An alanine on a helix of the putative HNH nuclease YajD, from Hymenobacter, sits at the centre of this site, ringed by a nanobody's hydrophobic side chains. Every structure and outcome here is a computed prediction, with nothing measured at the bench.

The target, possibly a single domain: MPSLPKPVRRPWQPTPQKREYQQHAARSPEYGTARWQKARVAQLARQPCCAACTAVGRTTPATVADHIQPVRLGGDFWDPANHQSLCRPCHQRKSASERAQ

The starting nanobody: QVQLQESGGGLVQAGGSLRLSCAASGRTSSIWMMGWFRQAPGKEREFVAAIMWSNGVTYDADSVKGRFAISRDNAKNTVYLQMNSLKPEDTAVYYCAALKAPGNGGRWENWDYWGQGTQVTVSS

In silico complex, binder last:
């Protein structure tokens, strides 16, 4: 799968590409695909512990493959650089914070 | 590529408050998490608090929970550490730090960017 070495990234956010997301009802249909199941398994294998807990010196098993930037807020669904492993409590806190956005 | 500059340290009596600031500049869009560490003389640098850059979720060390609060001002690329009910054992150099990606961290040596530190001294 392609990895993007770093062409000029995020250099804009400035160009407001109107991404009027017609937000999918409950979630993006990609979540129901075999491709996503494989990506999820791969992500949890790569980072078996919660990334947020690890960063703060705690070790907690991860159970969720999560998008760092939510897809509905413009995050790339498939790019592994936009994936992280979280435990359920950290995922719930992140989700709650993002609903206010 | 990211520069961090702390400010706000100083001398304060026990029971007092201080607010530290850390301004980030450079390629700040690549930051995943920012945080504060501290190091007292003769001791290892230890985690104090952290905030996820994209969503503002915070984490605190047990030793400061309820007394310190980390926050972020998105418009200024700045994080703050509000320190209340200060105790002499909070005396340390406080460092701002940042992580580029999940999967690192844990030990302070694994954080990617560091400020130069600001002294906080709490007298009894």

Numbering is sequential along each chain. Every substitution is in the binder, and each variant is compared with the reference, the best design so far.

Q: Is binding lost with arginine in place of Gly105, asparagine in place of Gly106 and glycine in place of Arg107?

A: Yes, predicted binding declines sharply. This CDR3 stretch loses the backbone hydrogen bond from Gly106 to target Thr54, which the new residues at most graze. Binder Met33 also leaves that central alanine, target Ala55.

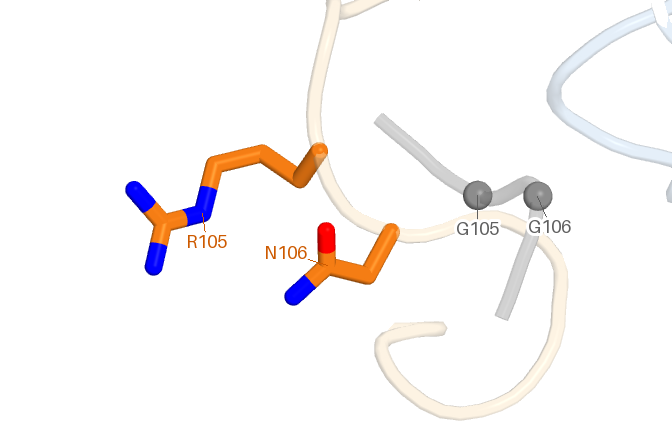
New Asn106 and Arg105 with the old binder overlaid, in close-up colours of gray for old side chains, orange for new and blue for target residues, none near enough to draw here. Dashes in these pictures mark polar contacts in a single prediction; the discussion ignores those that don't recur across predictions.

Q: Suppose we swap in glycine for Ser54, leucine for Val57 and isoleucine for Thr58. Is that an upgrade?

A: No, a large predicted downgrade, with no reliable pose. In the reference's CDR2, Val57 packs against target Arg93 and Thr58 makes a backbone hydrogen bond to it. Bulkier replacements may disturb that fit.

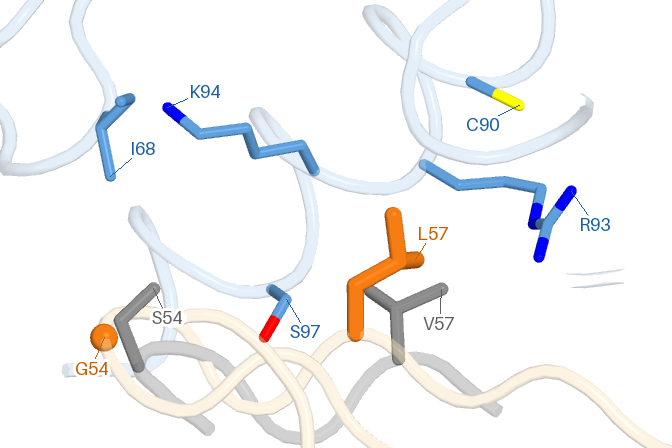
New Leu57 and Gly54 with target Ile68, Arg93 and Lys94.

Q: Does binding survive isoleucine in place of Met33, glutamine in place of Val57 and alanine in place of Gly106?

A: No, predicted binding weakens greatly, and placement becomes uncertain. All three positions held contacts, with target Ala55, Arg93 and Thr54 respectively, so blame cannot be assigned.

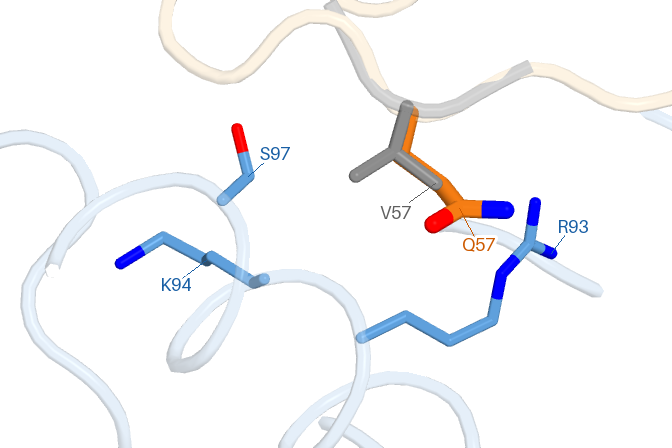
New Gln57 on the earlier pose, with target Arg93 and Lys94.

Q: Is binding lost with leucine in place of Trp32, glutamate in place of Asn55 and asparagine in place of Gly105?

A: Yes, modelled binding falls steeply, leaving no trustworthy arrangement. CDR1's Trp32 covers target Ala51 and Ala55 and hydrogen-bonds to Gln84. Leucine's side chain cannot make that bond, which may contribute.

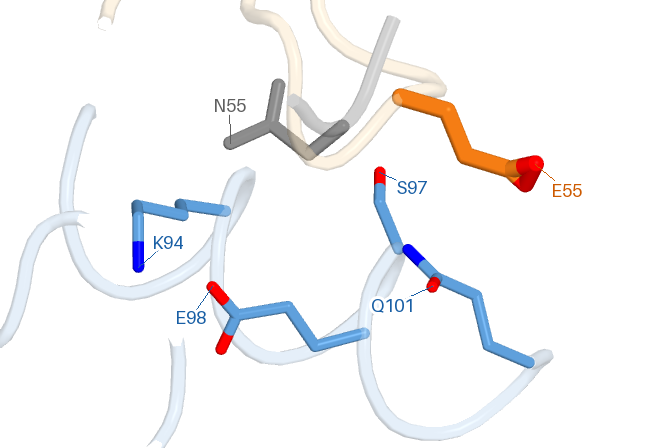
New Glu55 with target Lys94, Ser97 and Glu98.

Q: Suppose we put serine in place of Asn55 and Gly103, leucine in place of Gly106 and tyrosine in place of Trp111. An upgrade?

A: No, a major predicted downgrade, with docking unresolved. The reference's links from Asn55 to target Ser97, Gly106 to target Thr54 and Trp111 to target Ala55 are all at stake together.

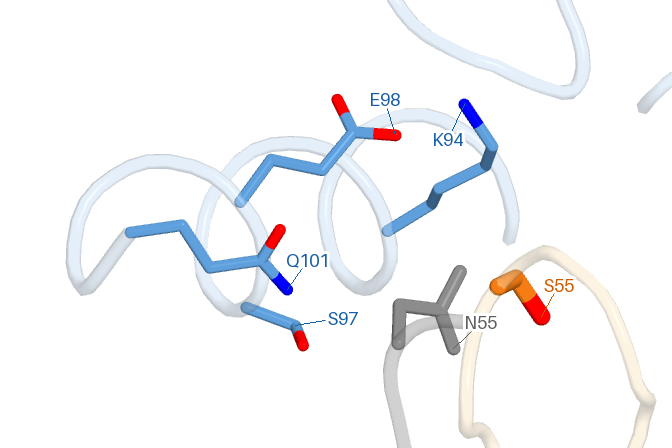
New Ser55 with target Lys94 and Ser97.

Q: Does binding survive serine in place of Gly103, aspartate in place of Asn104 and leucine in place of Gly106?

A: No, it is predicted to weaken severely, without a settled pose. Positions 103 and 104 only brush the target in the reference, but replacing two glycines may restrict CDR3's shape.

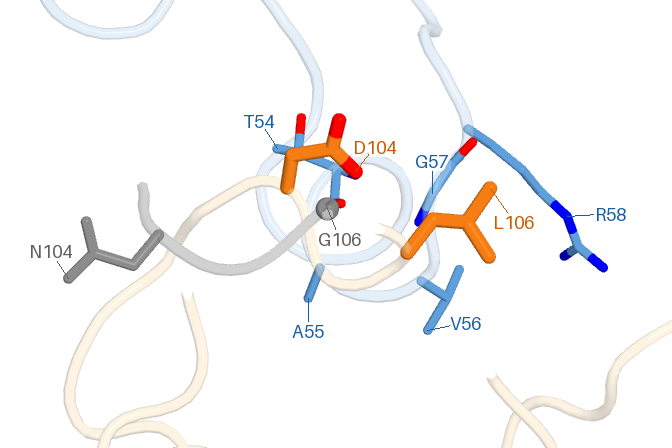
New Leu106 and Asp104 on the earlier pose, with target Thr54 and Ala55.

Q: Is binding lost with histidine in place of Ser29, phenylalanine in place of Trp32 and leucine in place of Gly106?

A: Yes, computed binding drops far, and the orientation is unclear. Ser29 had no stable contact. Phenylalanine keeps a ring but lacks a donor for target Gln84, though Leu106 could equally matter.

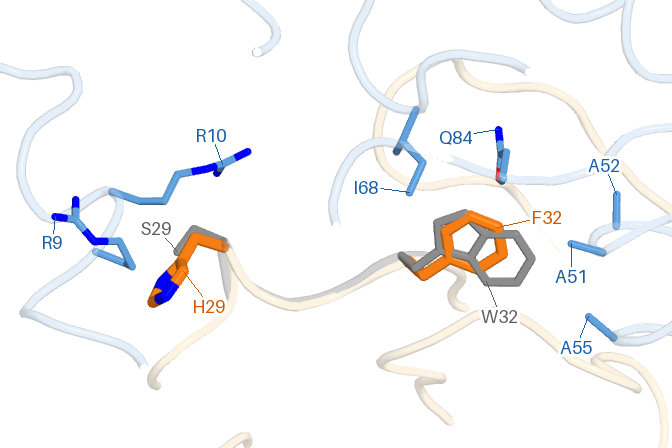
New Phe32 and His29 on the earlier pose, with target Ala51, Ala55 and Gln84.

Q: Suppose we try isoleucine in place of Val57, phenylalanine in place of Tyr59, histidine in place of Asn104 and leucine in place of Gly105. An upgrade?

A: No, a steep predicted downgrade, with no dependable complex. Tyr59 lies against target Ala52, Val56 and Cys90, a nonpolar patch that should suit phenylalanine too. The old contacts offer no clear explanation.

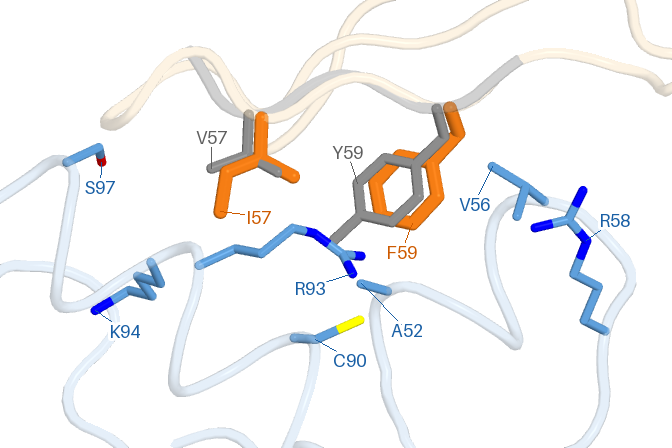
New Phe59 and Ile57 with target Val56, Cys90 and Arg93.

Q: Does binding survive phenylalanine in place of Tyr59, isoleucine in place of Leu99, arginine in place of Gly105 and leucine in place of Gly106?

A: No, predicted binding weakens. Phe59 keeps tyrosine's packing, and Leu106 trades the backbone bond to target Thr54 for contact with Ala55. Binder Trp32 gains target Ala52, but positions 33 and 99 release target Ala55, and framework Asp62 loses its salt bridge to target Arg58.

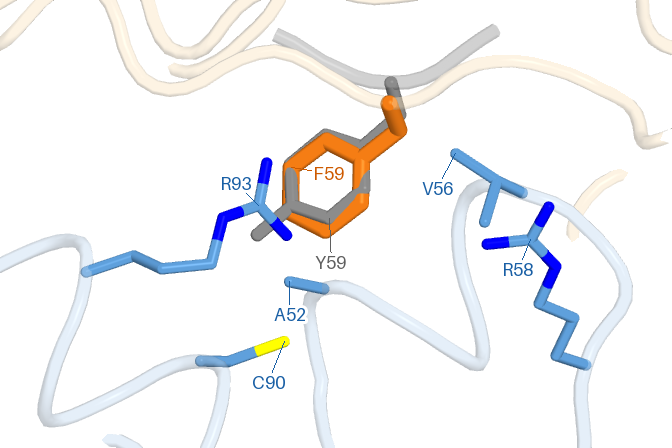
New Phe59 with target Ala52, Val56 and Cys90.

Q: Is binding lost with aspartate in place of Ser29, tyrosine in place of Leu99 and arginine in place of Pro102?

A: Yes, expected binding declines heavily, and no convincing pose emerges. Pro102 rests on target Ile68 and Gln84, and Leu99 on target Ala55. Larger replacements may crowd both spots.

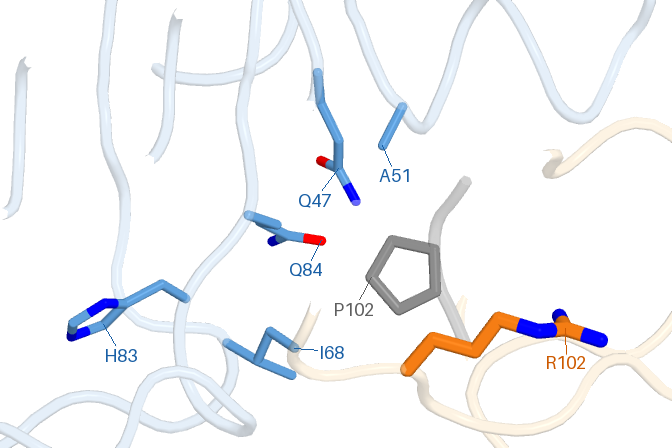
New Arg102 on the earlier pose, with target Ile68 and Gln84.

Q: Suppose we use isoleucine in place of Val57 and Pro102, aspartate in place of Asn104 and glutamine in place of Gly106. An upgrade?

A: No, a large computed downgrade, with placement in doubt. Isoleucine could still pack on target Ile68, but lacks the proline ring that perhaps braces CDR3. Nothing isolates that effect.

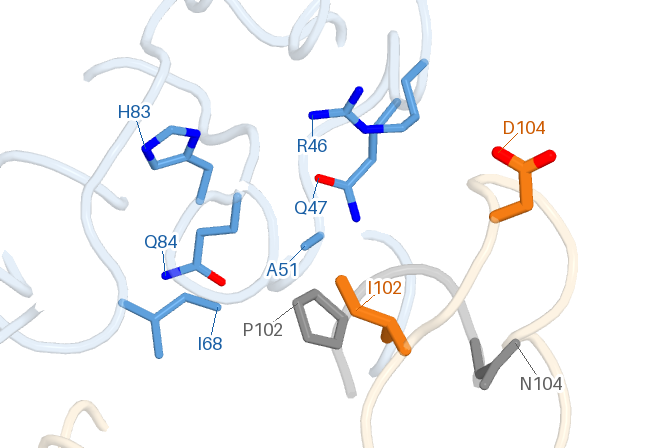
New Ile102 and Asp104 with target Gln47, Ile68 and Gln84.

Q: Does binding survive tyrosine in place of Trp32 and Trp111, and glycine in place of Arg107?

A: No, predicted binding weakens, and the pose shifts. Tyr32 moves to target Thr54, abandoning tryptophan's contacts. Gly107 bonds backbone to backbone with target Gly57, and Tyr111 hydrogen-bonds to target Ala55's backbone, apparently without compensating.

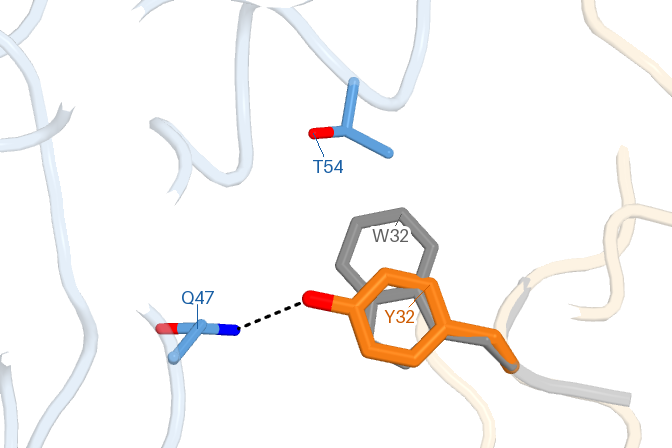
New Tyr32 with target Gln47 and Thr54, the old binder overlaid.

Q: Is binding lost with aspartate in place of Val57, tryptophan in place of Tyr59 and lysine in place of Gly106?

A: Yes, modelled binding declines drastically, with no credible docking. Aspartate might attract target Arg93 but sacrifices valine's nonpolar packing, and tryptophan may overfill the patch at target Val56.

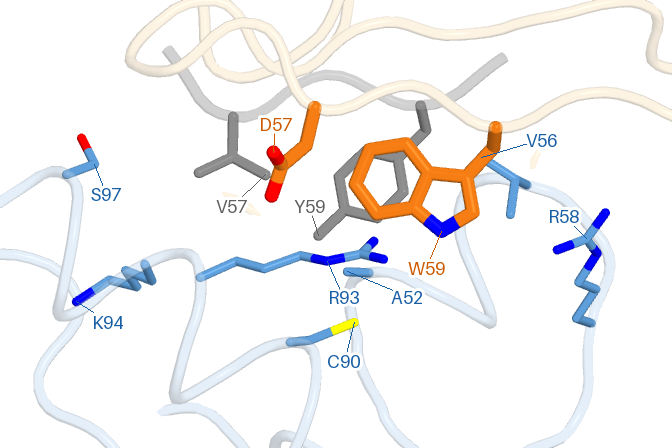
New Trp59 and Asp57 with target Val56, Cys90 and Arg93.

Q: Suppose we place alanine at Asn55, serine at Gly103 and asparagine at Gly106. An upgrade?

A: Yes, a predicted upgrade, and our new reference. Binder Ala55 keeps the backbone bond to target Ser97 and adds packing on Lys94, while binder Ser54 gains a backbone bond to target Gln101. Ser103 and Asn106 merely skim the target. The Gly106 bond, Met33 packing and Asp62 salt bridge disappear, so CDR2's gains plausibly outweigh them.

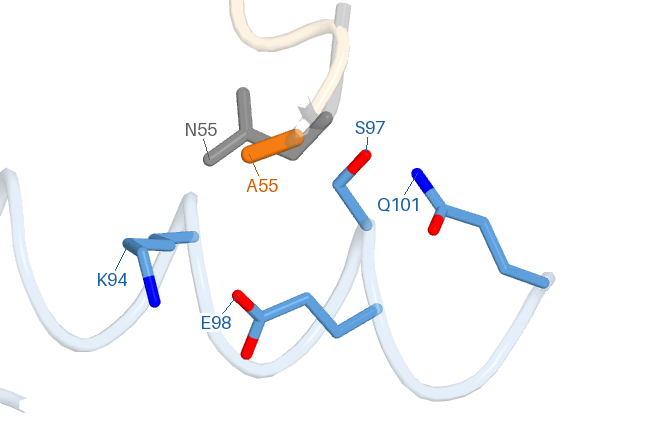
New Ala55 with target Lys94 and Ser97.

Q: Does binding survive asparagine in place of Ser54, arginine in place of Gly105 and tyrosine in place of Trp111?

A: Yes, predicted binding improves, and this becomes the reference. The substituted positions keep their contacts with target Gln101, Thr54 and Ala55 respectively. Elsewhere, Met33 regains target Ala55 and Asn104 hydrogen-bonds to target Cys49's backbone, suggesting an indirect benefit.

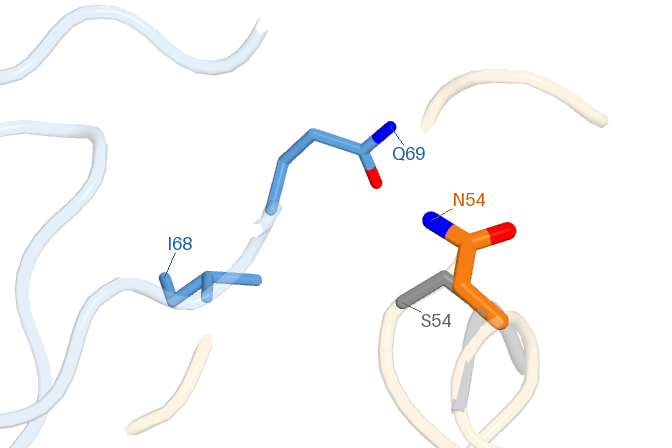
New Asn54 with target Ile68 and Gln69.

Q: Is binding lost with glutamine in place of Met33, aspartate in place of Val57 and phenylalanine in place of Tyr111?

A: Yes, predicted binding plunges, and the pose is indeterminate. Polar groups replace nonpolar packing on target Ala52, Ala55, Arg93 and Lys94, while phenylalanine lacks the hydroxyl that probably bonds to target Ala55's backbone.

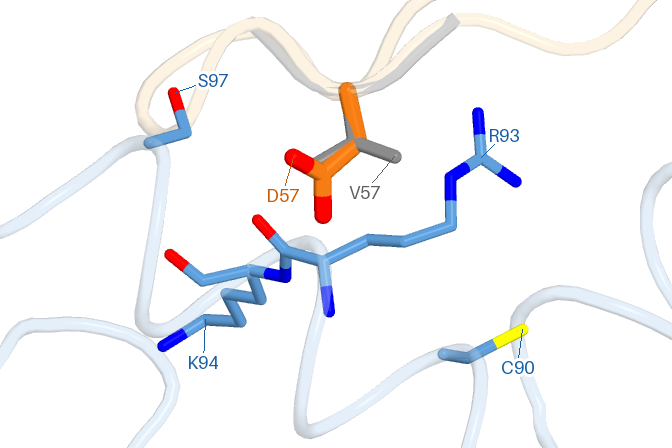
New Asp57 on the earlier pose, with target Arg93 and Lys94.

Q: Suppose we put serine in place of Leu99, and tryptophan in place of Asn104 and Arg105. An upgrade?

A: No, a severe predicted downgrade, with no firm placement. Leu99 and Arg105 make only glancing contact, but Asn104 nestles against target Gln47 and Cys49, where tryptophan may be too bulky.

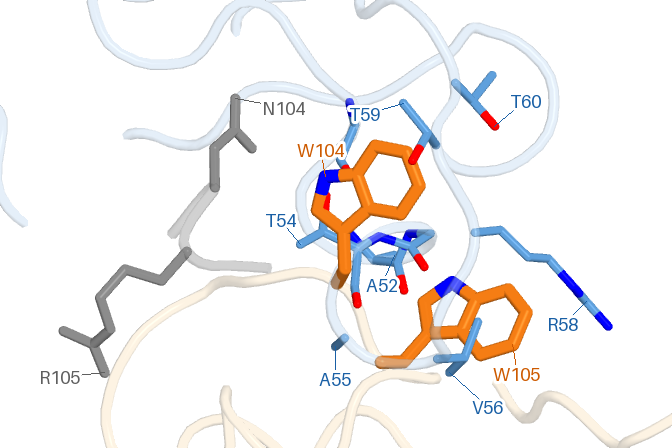
New Trp104 and Trp105 on the earlier pose, with target Cys53, Thr54 and Ala55.

Q: Does binding survive tyrosine in place of Trp32, phenylalanine in place of Met33, glycine in place of Arg107 and alanine in place of Asn110?

A: Yes, modelled binding improves, and all four carry forward. Tyr32 leaves target Ala55 but keeps Ala51 and the Gln84 bond, adding packing on Ile68 and Gln84. Phe33 covers target Ala52 and Ala55, Gly107 restores a backbone bond to target Thr54, and Ala110 stays clear. Binder Met52 replaces Val57 against target Lys94, and Asn104's bond moves to target Arg46. Tyr32 and Gly107 also appeared in a weaker variant, so context probably matters.

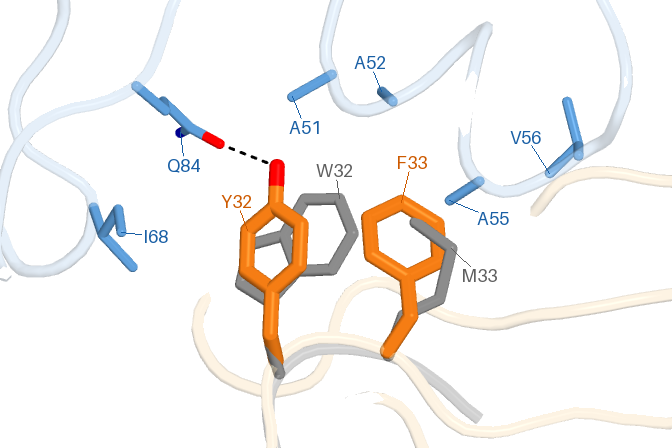
New Tyr32 and Phe33 with target Ala52, Ala55, Ile68 and Gln84.

That variant is the overall best, predicted to bind far better than the start, with a confidently modelled interface.

Its sequence: QVQLQESGGGLVQAGGSLRLSCAASGRTSSIYFMGWFRQAPGKEREFVAAIMWNAGVTYDADSVKGRFAISRDNAKNTVYLQMNSLKPEDTAVYYCAALKAPSNRNGWEAYDYWGQGTQVTVSS

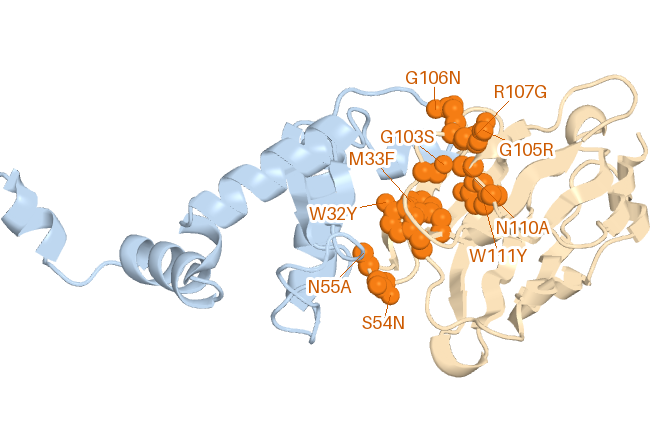
The final complex, target pale blue and binder pale orange, with side chains changed from the start as orange spheres.

The predictions favor aromatic binder residues at 32, 33, 47, 59 and 111 over target Ala51, Ala52, Ala55 and Val56, with hydrogen-bonding side chains at 32 and 111. In CDR2, they favor Met52 and Val57 against target Lys94 and Arg93, Asn54 bonding to target Gln69, and backbone bonds from Ala55 and Thr58 to target Ser97 and Arg93. In CDR3, they favor Pro102 on target Ile68, asparagines at 104 and 106 reaching the target's backbone, and Gly107 against target Thr54.

They disfavor variants replacing Val57 or Pro102, or putting leucine at 106. Since substitutions always come in groups, these preferences remain inferences.